# Mutations in a minibinder against axolotl ISG15

The target was the ubiquitin-like protein ISG15 from *Ambystoma mexicanum*.

Target sequence: MQLNVKFLTGAVYTLDANPSMAVSTLKAEVARKTGVPAHQQKLGSQKNGYVELQDTARLSEYNLSPGDTLLLVVKEDASFEVFLMTDKGRKSQYTIKPSELVSEFKGRIYEKEKVQVSQFWLSYDSKQLEDRQKLGEYNIAPGGTIYMNLRLRGG

Starting minibinder sequence: SDYKEILDEIKSYISDEEVQKEYKNIIIFIKKLESPKELEQGLEYLKNELEKNGISPKKIADILNKIIIVFPKKNQ

All structures, and all verdicts on whether a mutation strengthened, weakened or preserved binding, were computed rather than measured.

## K24R and E44V

All told, the K24R/E44V candidate was predicted to bind more strongly than the starting design, and it became the running best. Binder position 24, in helix 2, made no stable target contact as either lysine or arginine. In helix 3, E44 had also lacked a stable contact, whereas V44 grazed target L8 and T9. A small nonpolar side chain may have suited this loop better than a carboxylate, although neither mutation was tested alone.

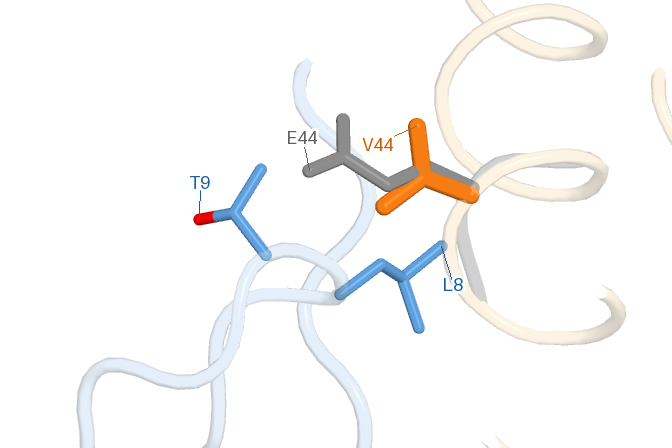
E44V beside target L8 and T9, with the old side chain in gray, the new one in orange and target residues in blue. Only one of the repeated predictions is pictured each time, with dashes for its possible hydrogen bonds; the discussion ignores those that don't recur across predictions.

## F29A and L33F

In the predictions, the F29A/L33F candidate looked like a far worse binder than the running best and was discarded. Binder F29, in helix 2, had rested against target L8, Y50 and V73, while L33, in the following loop, had also met V73. The candidate could not be placed reliably on the target. Alanine may have left a hydrophobic gap, or phenylalanine may have crowded the loop.

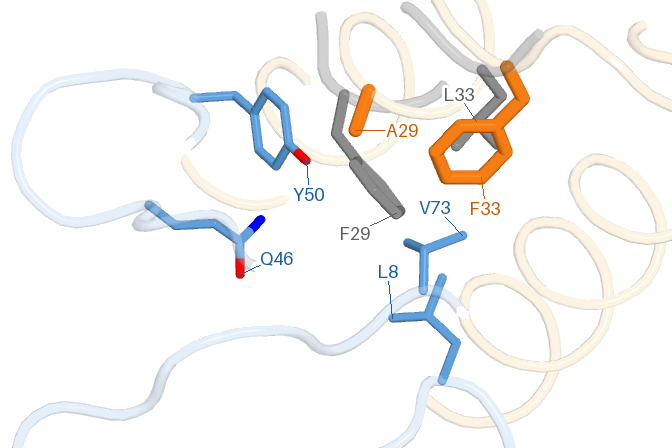
F29A and L33F with target L8, Q46, Y50 and V73.

## K37Y

Swapped into the running best, K37Y boosted predicted binding and was carried forward. In binder helix 3, K37 had touched only target E76, whereas Y37 lay along V74, K75 and E76. The broad ring probably covered this stretch better than a flexible lysine could. The gain came despite the loss of hydrogen bonds from binder N25 to the target backbone at Q46 and G49.

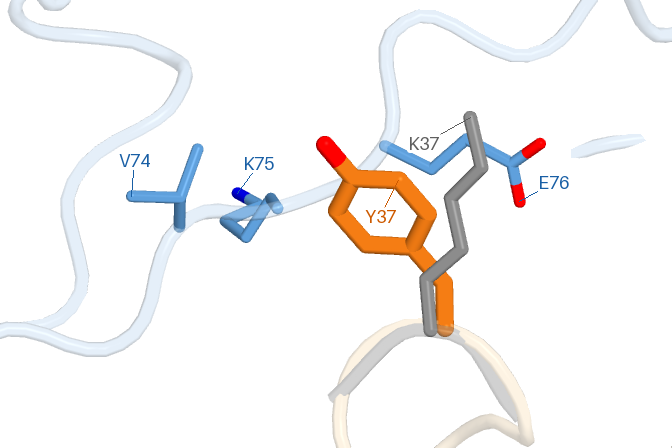
K37Y with target V74, K75 and E76.

## L33Y and E34S

Were L33Y and E34S to be made, recognition of the target was expected to deteriorate sharply, so neither was kept. In the binder loop, L33 had contacted target V73, and E34 had formed a salt bridge with target K42. No dependable bound structure emerged. Tyrosine may have been too large or polar for the leucine site, and serine could not supply an ion pair, but the two effects were not separated.

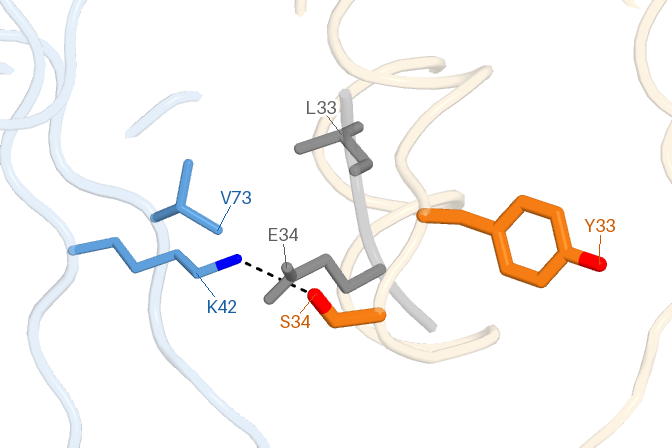
L33Y and E34S with target K42 and V73.

## Y45F

With Y45F, computed binding came out about equal to that of the running best, which retained tyrosine. Both rings, projecting from binder helix 3, sat against target L8 and L71. The hydrogen bond from Y45 to target Q46 in the starting design was already absent from the running best. This suggested that the ring mattered more than its hydroxyl.

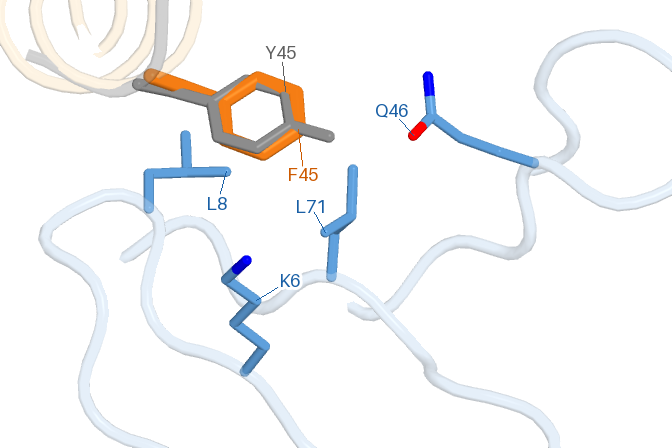
Y45F with target K6, L8, Q46 and L71.

## Y37N and Y45V

Benchmarked against the running best, the Y37N/Y45V candidate ranked far lower for predicted binding and was set aside. Binder Y37 had covered target V74 to E76, and Y45 had covered target L8 and L71. With both replaced, the binding geometry was uncertain. Removing both rings from helix 3 plausibly sacrificed much of its packing surface, though the share owed to each was unknown.

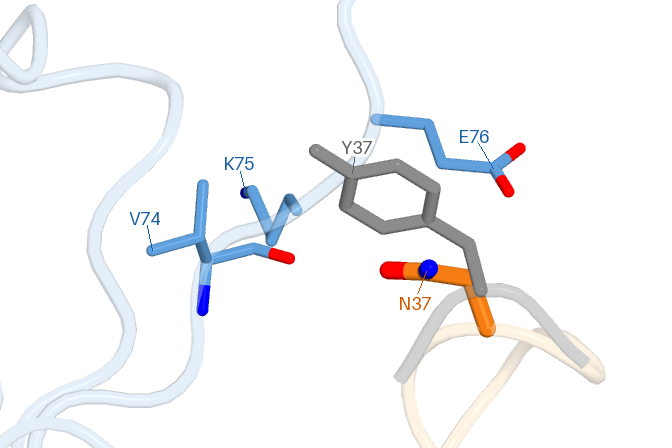
Y37N with target V74, K75 and E76.

## Q41F

Overall, the Q41F candidate was predicted to bind much more weakly, and the running best kept glutamine. Q41, in binder helix 3, had nestled against target L8 and V74 and hydrogen-bonded to the V74 backbone. The candidate yielded no trustworthy complex. A glutamine amide can satisfy an exposed backbone group on a strand, which a phenyl ring cannot, so the missing bond, the added bulk or both were likely responsible.

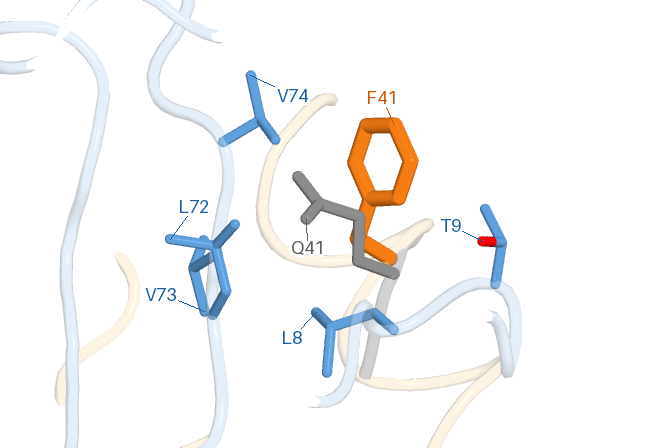
Q41F with target L8, T9, L72, V73 and V74.

## Y37L and E38D

As modelled, the Y37L/E38D candidate appeared a much poorer binder than the running best and was not retained. In binder helix 3, Y37 had lain along target V74 to E76, while E38 had contacted target V73 and formed a salt bridge with K42. The new contacts could not be established. Aspartate kept the charge but perhaps lacked the reach, and leucine may have been a poor substitute for a flat ring.

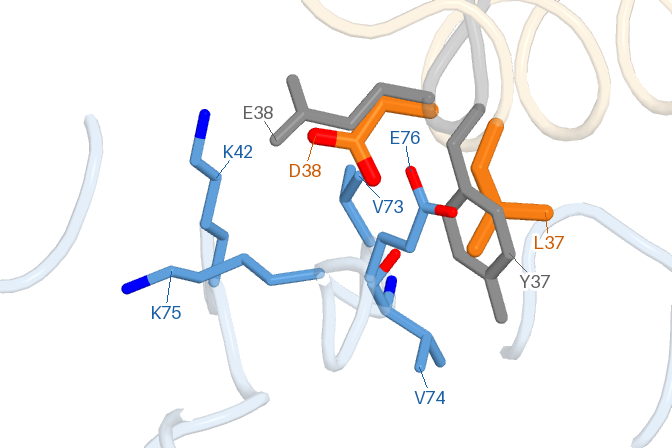
E38D and Y37L, laid onto the earlier design's pose, with target K42, V73, V74, K75 and E76.

## F29M and K74E

Introduced into the running best, F29M and K74E improved predicted binding, and both were carried forward. Binder M29 preserved the contacts of F29 with target L8 and Y50 but gave up V73. Nearby, binder N25 gained packing against target Q46, I28 regained contact with target Y50, and the K32 backbone formed a hydrogen bond to target K42.

Flexible methionine may have let helix 2 settle more favorably. Binder position 74, in helix 4, had no lasting target contact before or after, but a contribution from its charge reversal could not be excluded.

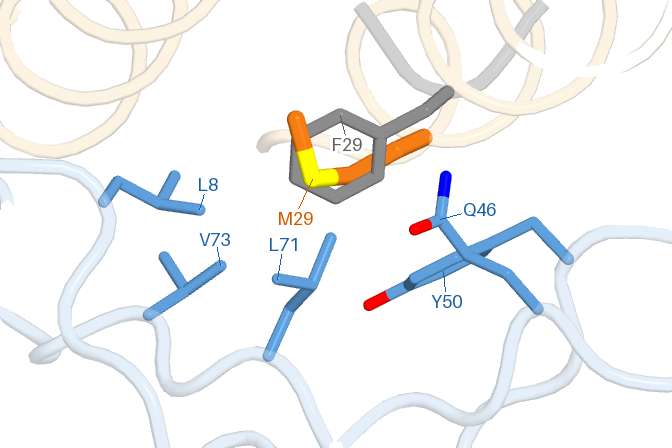
F29M with target L8, Q46, Y50, L71 and V73.

## I26V and E34D

If I26V and E34D were made, recognition was predicted to continue essentially unaltered, so the running best stood. Binder position 26, in helix 2, only brushed target Q46 with either side chain. In the binder loop, D34 maintained the salt bridge that E34 had made with target K42. Both sites apparently tolerated a shorter side chain.

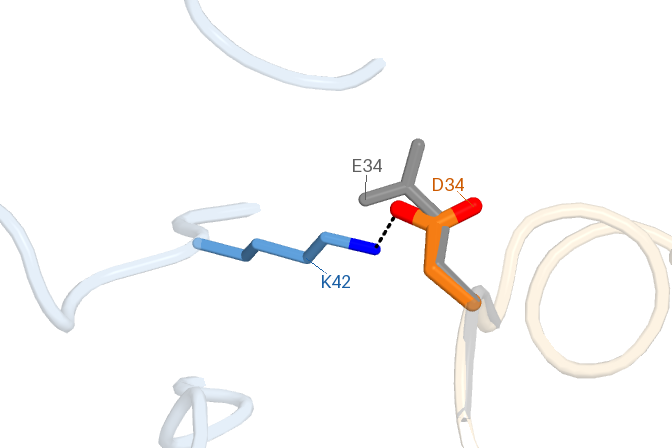
E34D with target K42.

## M29F and Q41E

With M29F and Q41E, modelled binding came out far weaker than for the running best, and the pair was dropped. Binder M29 had contacted target L8 and Y50, and Q41 had bonded to the target V74 backbone; the candidate had no well-defined placement. Because F29 had been compatible with earlier complexes, Q41E was the likelier main cause, although it was not isolated. Glutamate resembles glutamine in shape, but lacks its hydrogen-bond donor and would bring charge beside nonpolar residues.

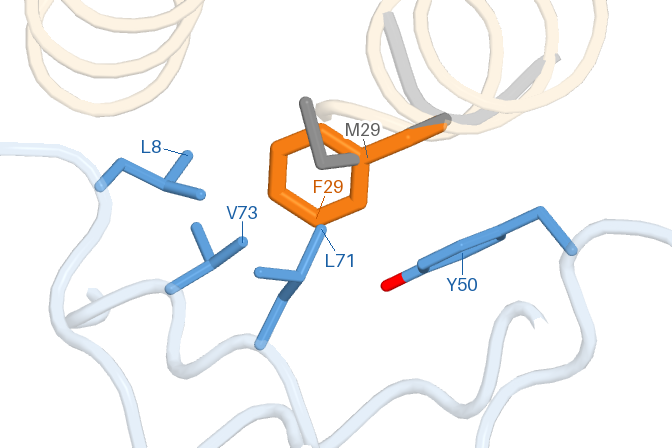
M29F, laid onto the earlier design's pose, with target L8, Y50, L71 and V73.

## Q41A and Y45V

Compared with the running best, the Q41A/Y45V candidate ranked much lower for computed binding and was rejected. Binder Q41 and Y45 had both touched target L8, with Q41 also engaging V74 and Y45 reaching L71. No reliable arrangement was found for the smaller residues. Alanine could not reproduce the side-chain hydrogen bond, and valine probably could not span both leucines, so either might have contributed.

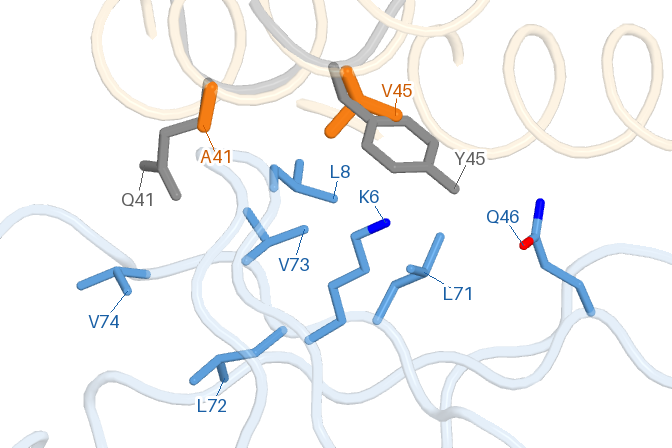
Q41A and Y45V, laid onto the earlier design's pose, with target K6, L8, Q46 and L71 to V74.

## E34K

On balance, the E34K candidate was predicted to bind about as well as the running best, which kept glutamate. The salt bridge from binder E34 to target K42 disappeared, leaving K34 in only glancing contact. That ion pair therefore seemed dispensable, perhaps because a loop side chain could turn toward solvent. In retrospect, this pointed to L33Y as the likelier source of the L33Y/E34S loss.

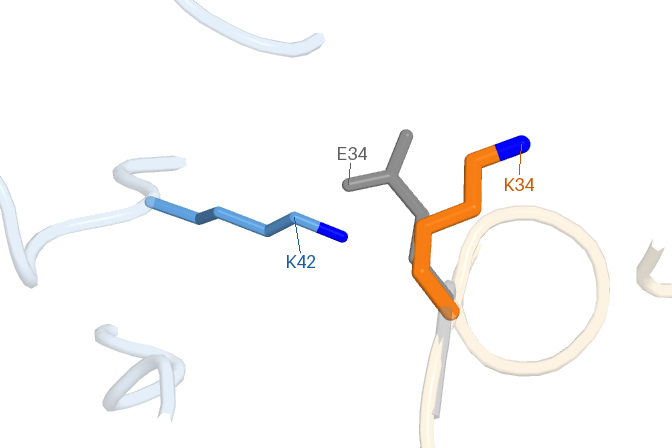
E34K with target K42.

## L33K and Y45F

The L33K/Y45F candidate looked, by prediction, like a far weaker binder than the running best and was not adopted. Binder L33 had leaned on target V73, and Y45 on target L8 and L71, but their replacements could not be located with confidence. Since Y45F alone had been neutral in an earlier background, suspicion fell on L33K, which would set a charged side chain against a hydrophobic valine.

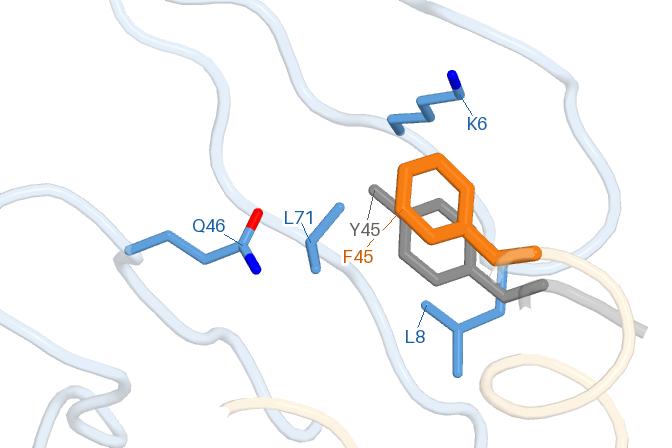
Y45F, laid onto the earlier design's pose, with target K6, L8, Q46 and L71.

## M29L and V44I

Placed in the running best, M29L and V44I did not appreciably alter predicted binding and were not carried forward. Binder L29 kept the contacts with target L8 and Y50 and added L71, while I44 met target T9 as V44 had. Binder Y45 gained a hydrogen bond to target Q46, but the bond from the binder K32 backbone to target K42 was lost. These changes may have offset one another.

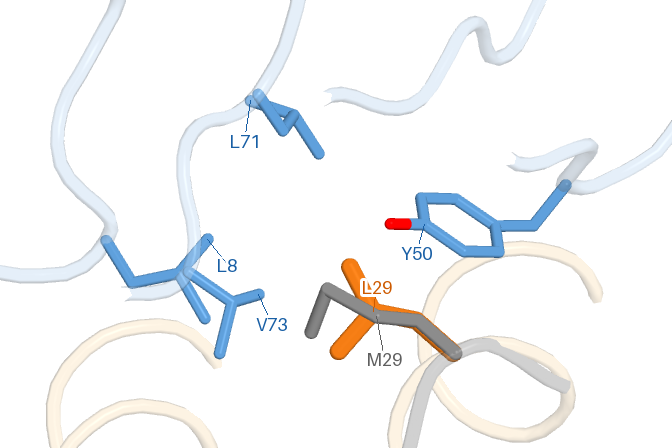
M29L with target L8, Y50, L71 and V73.

## Y45W

Were Y45W to be made, recognition was expected to deteriorate, so tyrosine stayed. Binder W45 retained contact with target L8 and L71 and also reached Q46. However, binder N25 lost its packing against target Q46 and G49, and the K32 backbone lost its bond to target K42. The larger indole may have gained local contact at the cost of displacing helix 2.

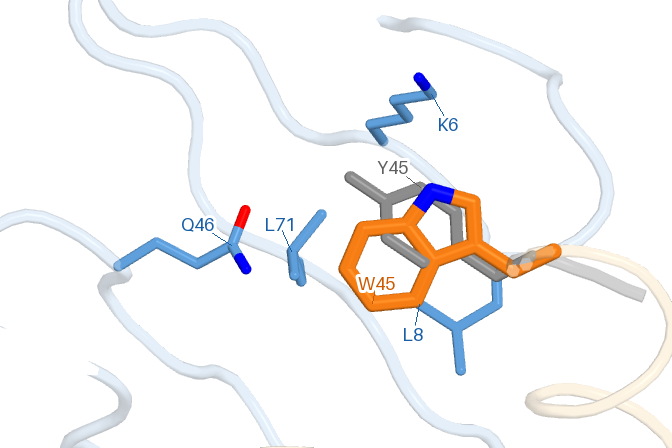
Y45W with target K6, L8, Q46 and L71.

## K24R, F29M, K37Y, E44V and K74E together

The best design overall carried these five mutations. It was predicted to bind far better than the starting design, and its interface was modelled with confidence.

Final sequence: SDYKEILDEIKSYISDEEVQKEYRNIIIMIKKLESPYELEQGLVYLKNELEKNGISPKKIADILNKIIIVFPKENQ

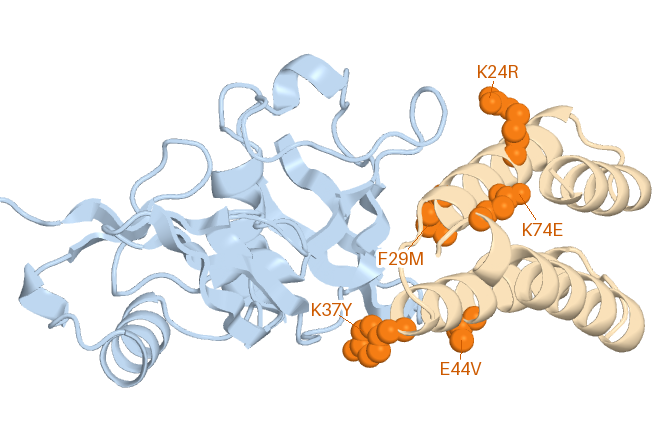
The final complex, with the target in pale blue, the binder in pale orange and side chains that differ from the start as orange spheres.

The predictions favored a binder that covered target L8, Y50, L71 and V73 with nonpolar side chains of suitable size. On the binder, this meant methionine or leucine at 29, leucine at 33, and tyrosine or phenylalanine at 45, with valine or isoleucine at 44 beside target T9. They also favored tyrosine at 37, along target V74 to E76, and glutamine at 41, bonded to the target V74 backbone. Of the binder glutamates paired with target K42, E34 was replaceable, whereas E38 seemed prudent to keep, although it was never changed alone.

The clearest things to avoid were phenylalanine at 41 and tryptophan at 45. Paired mutations also argued, less directly, against small side chains at 29 or 45, aromatic or charged ones at 33, asparagine or leucine at 37, and alanine or glutamate at 41.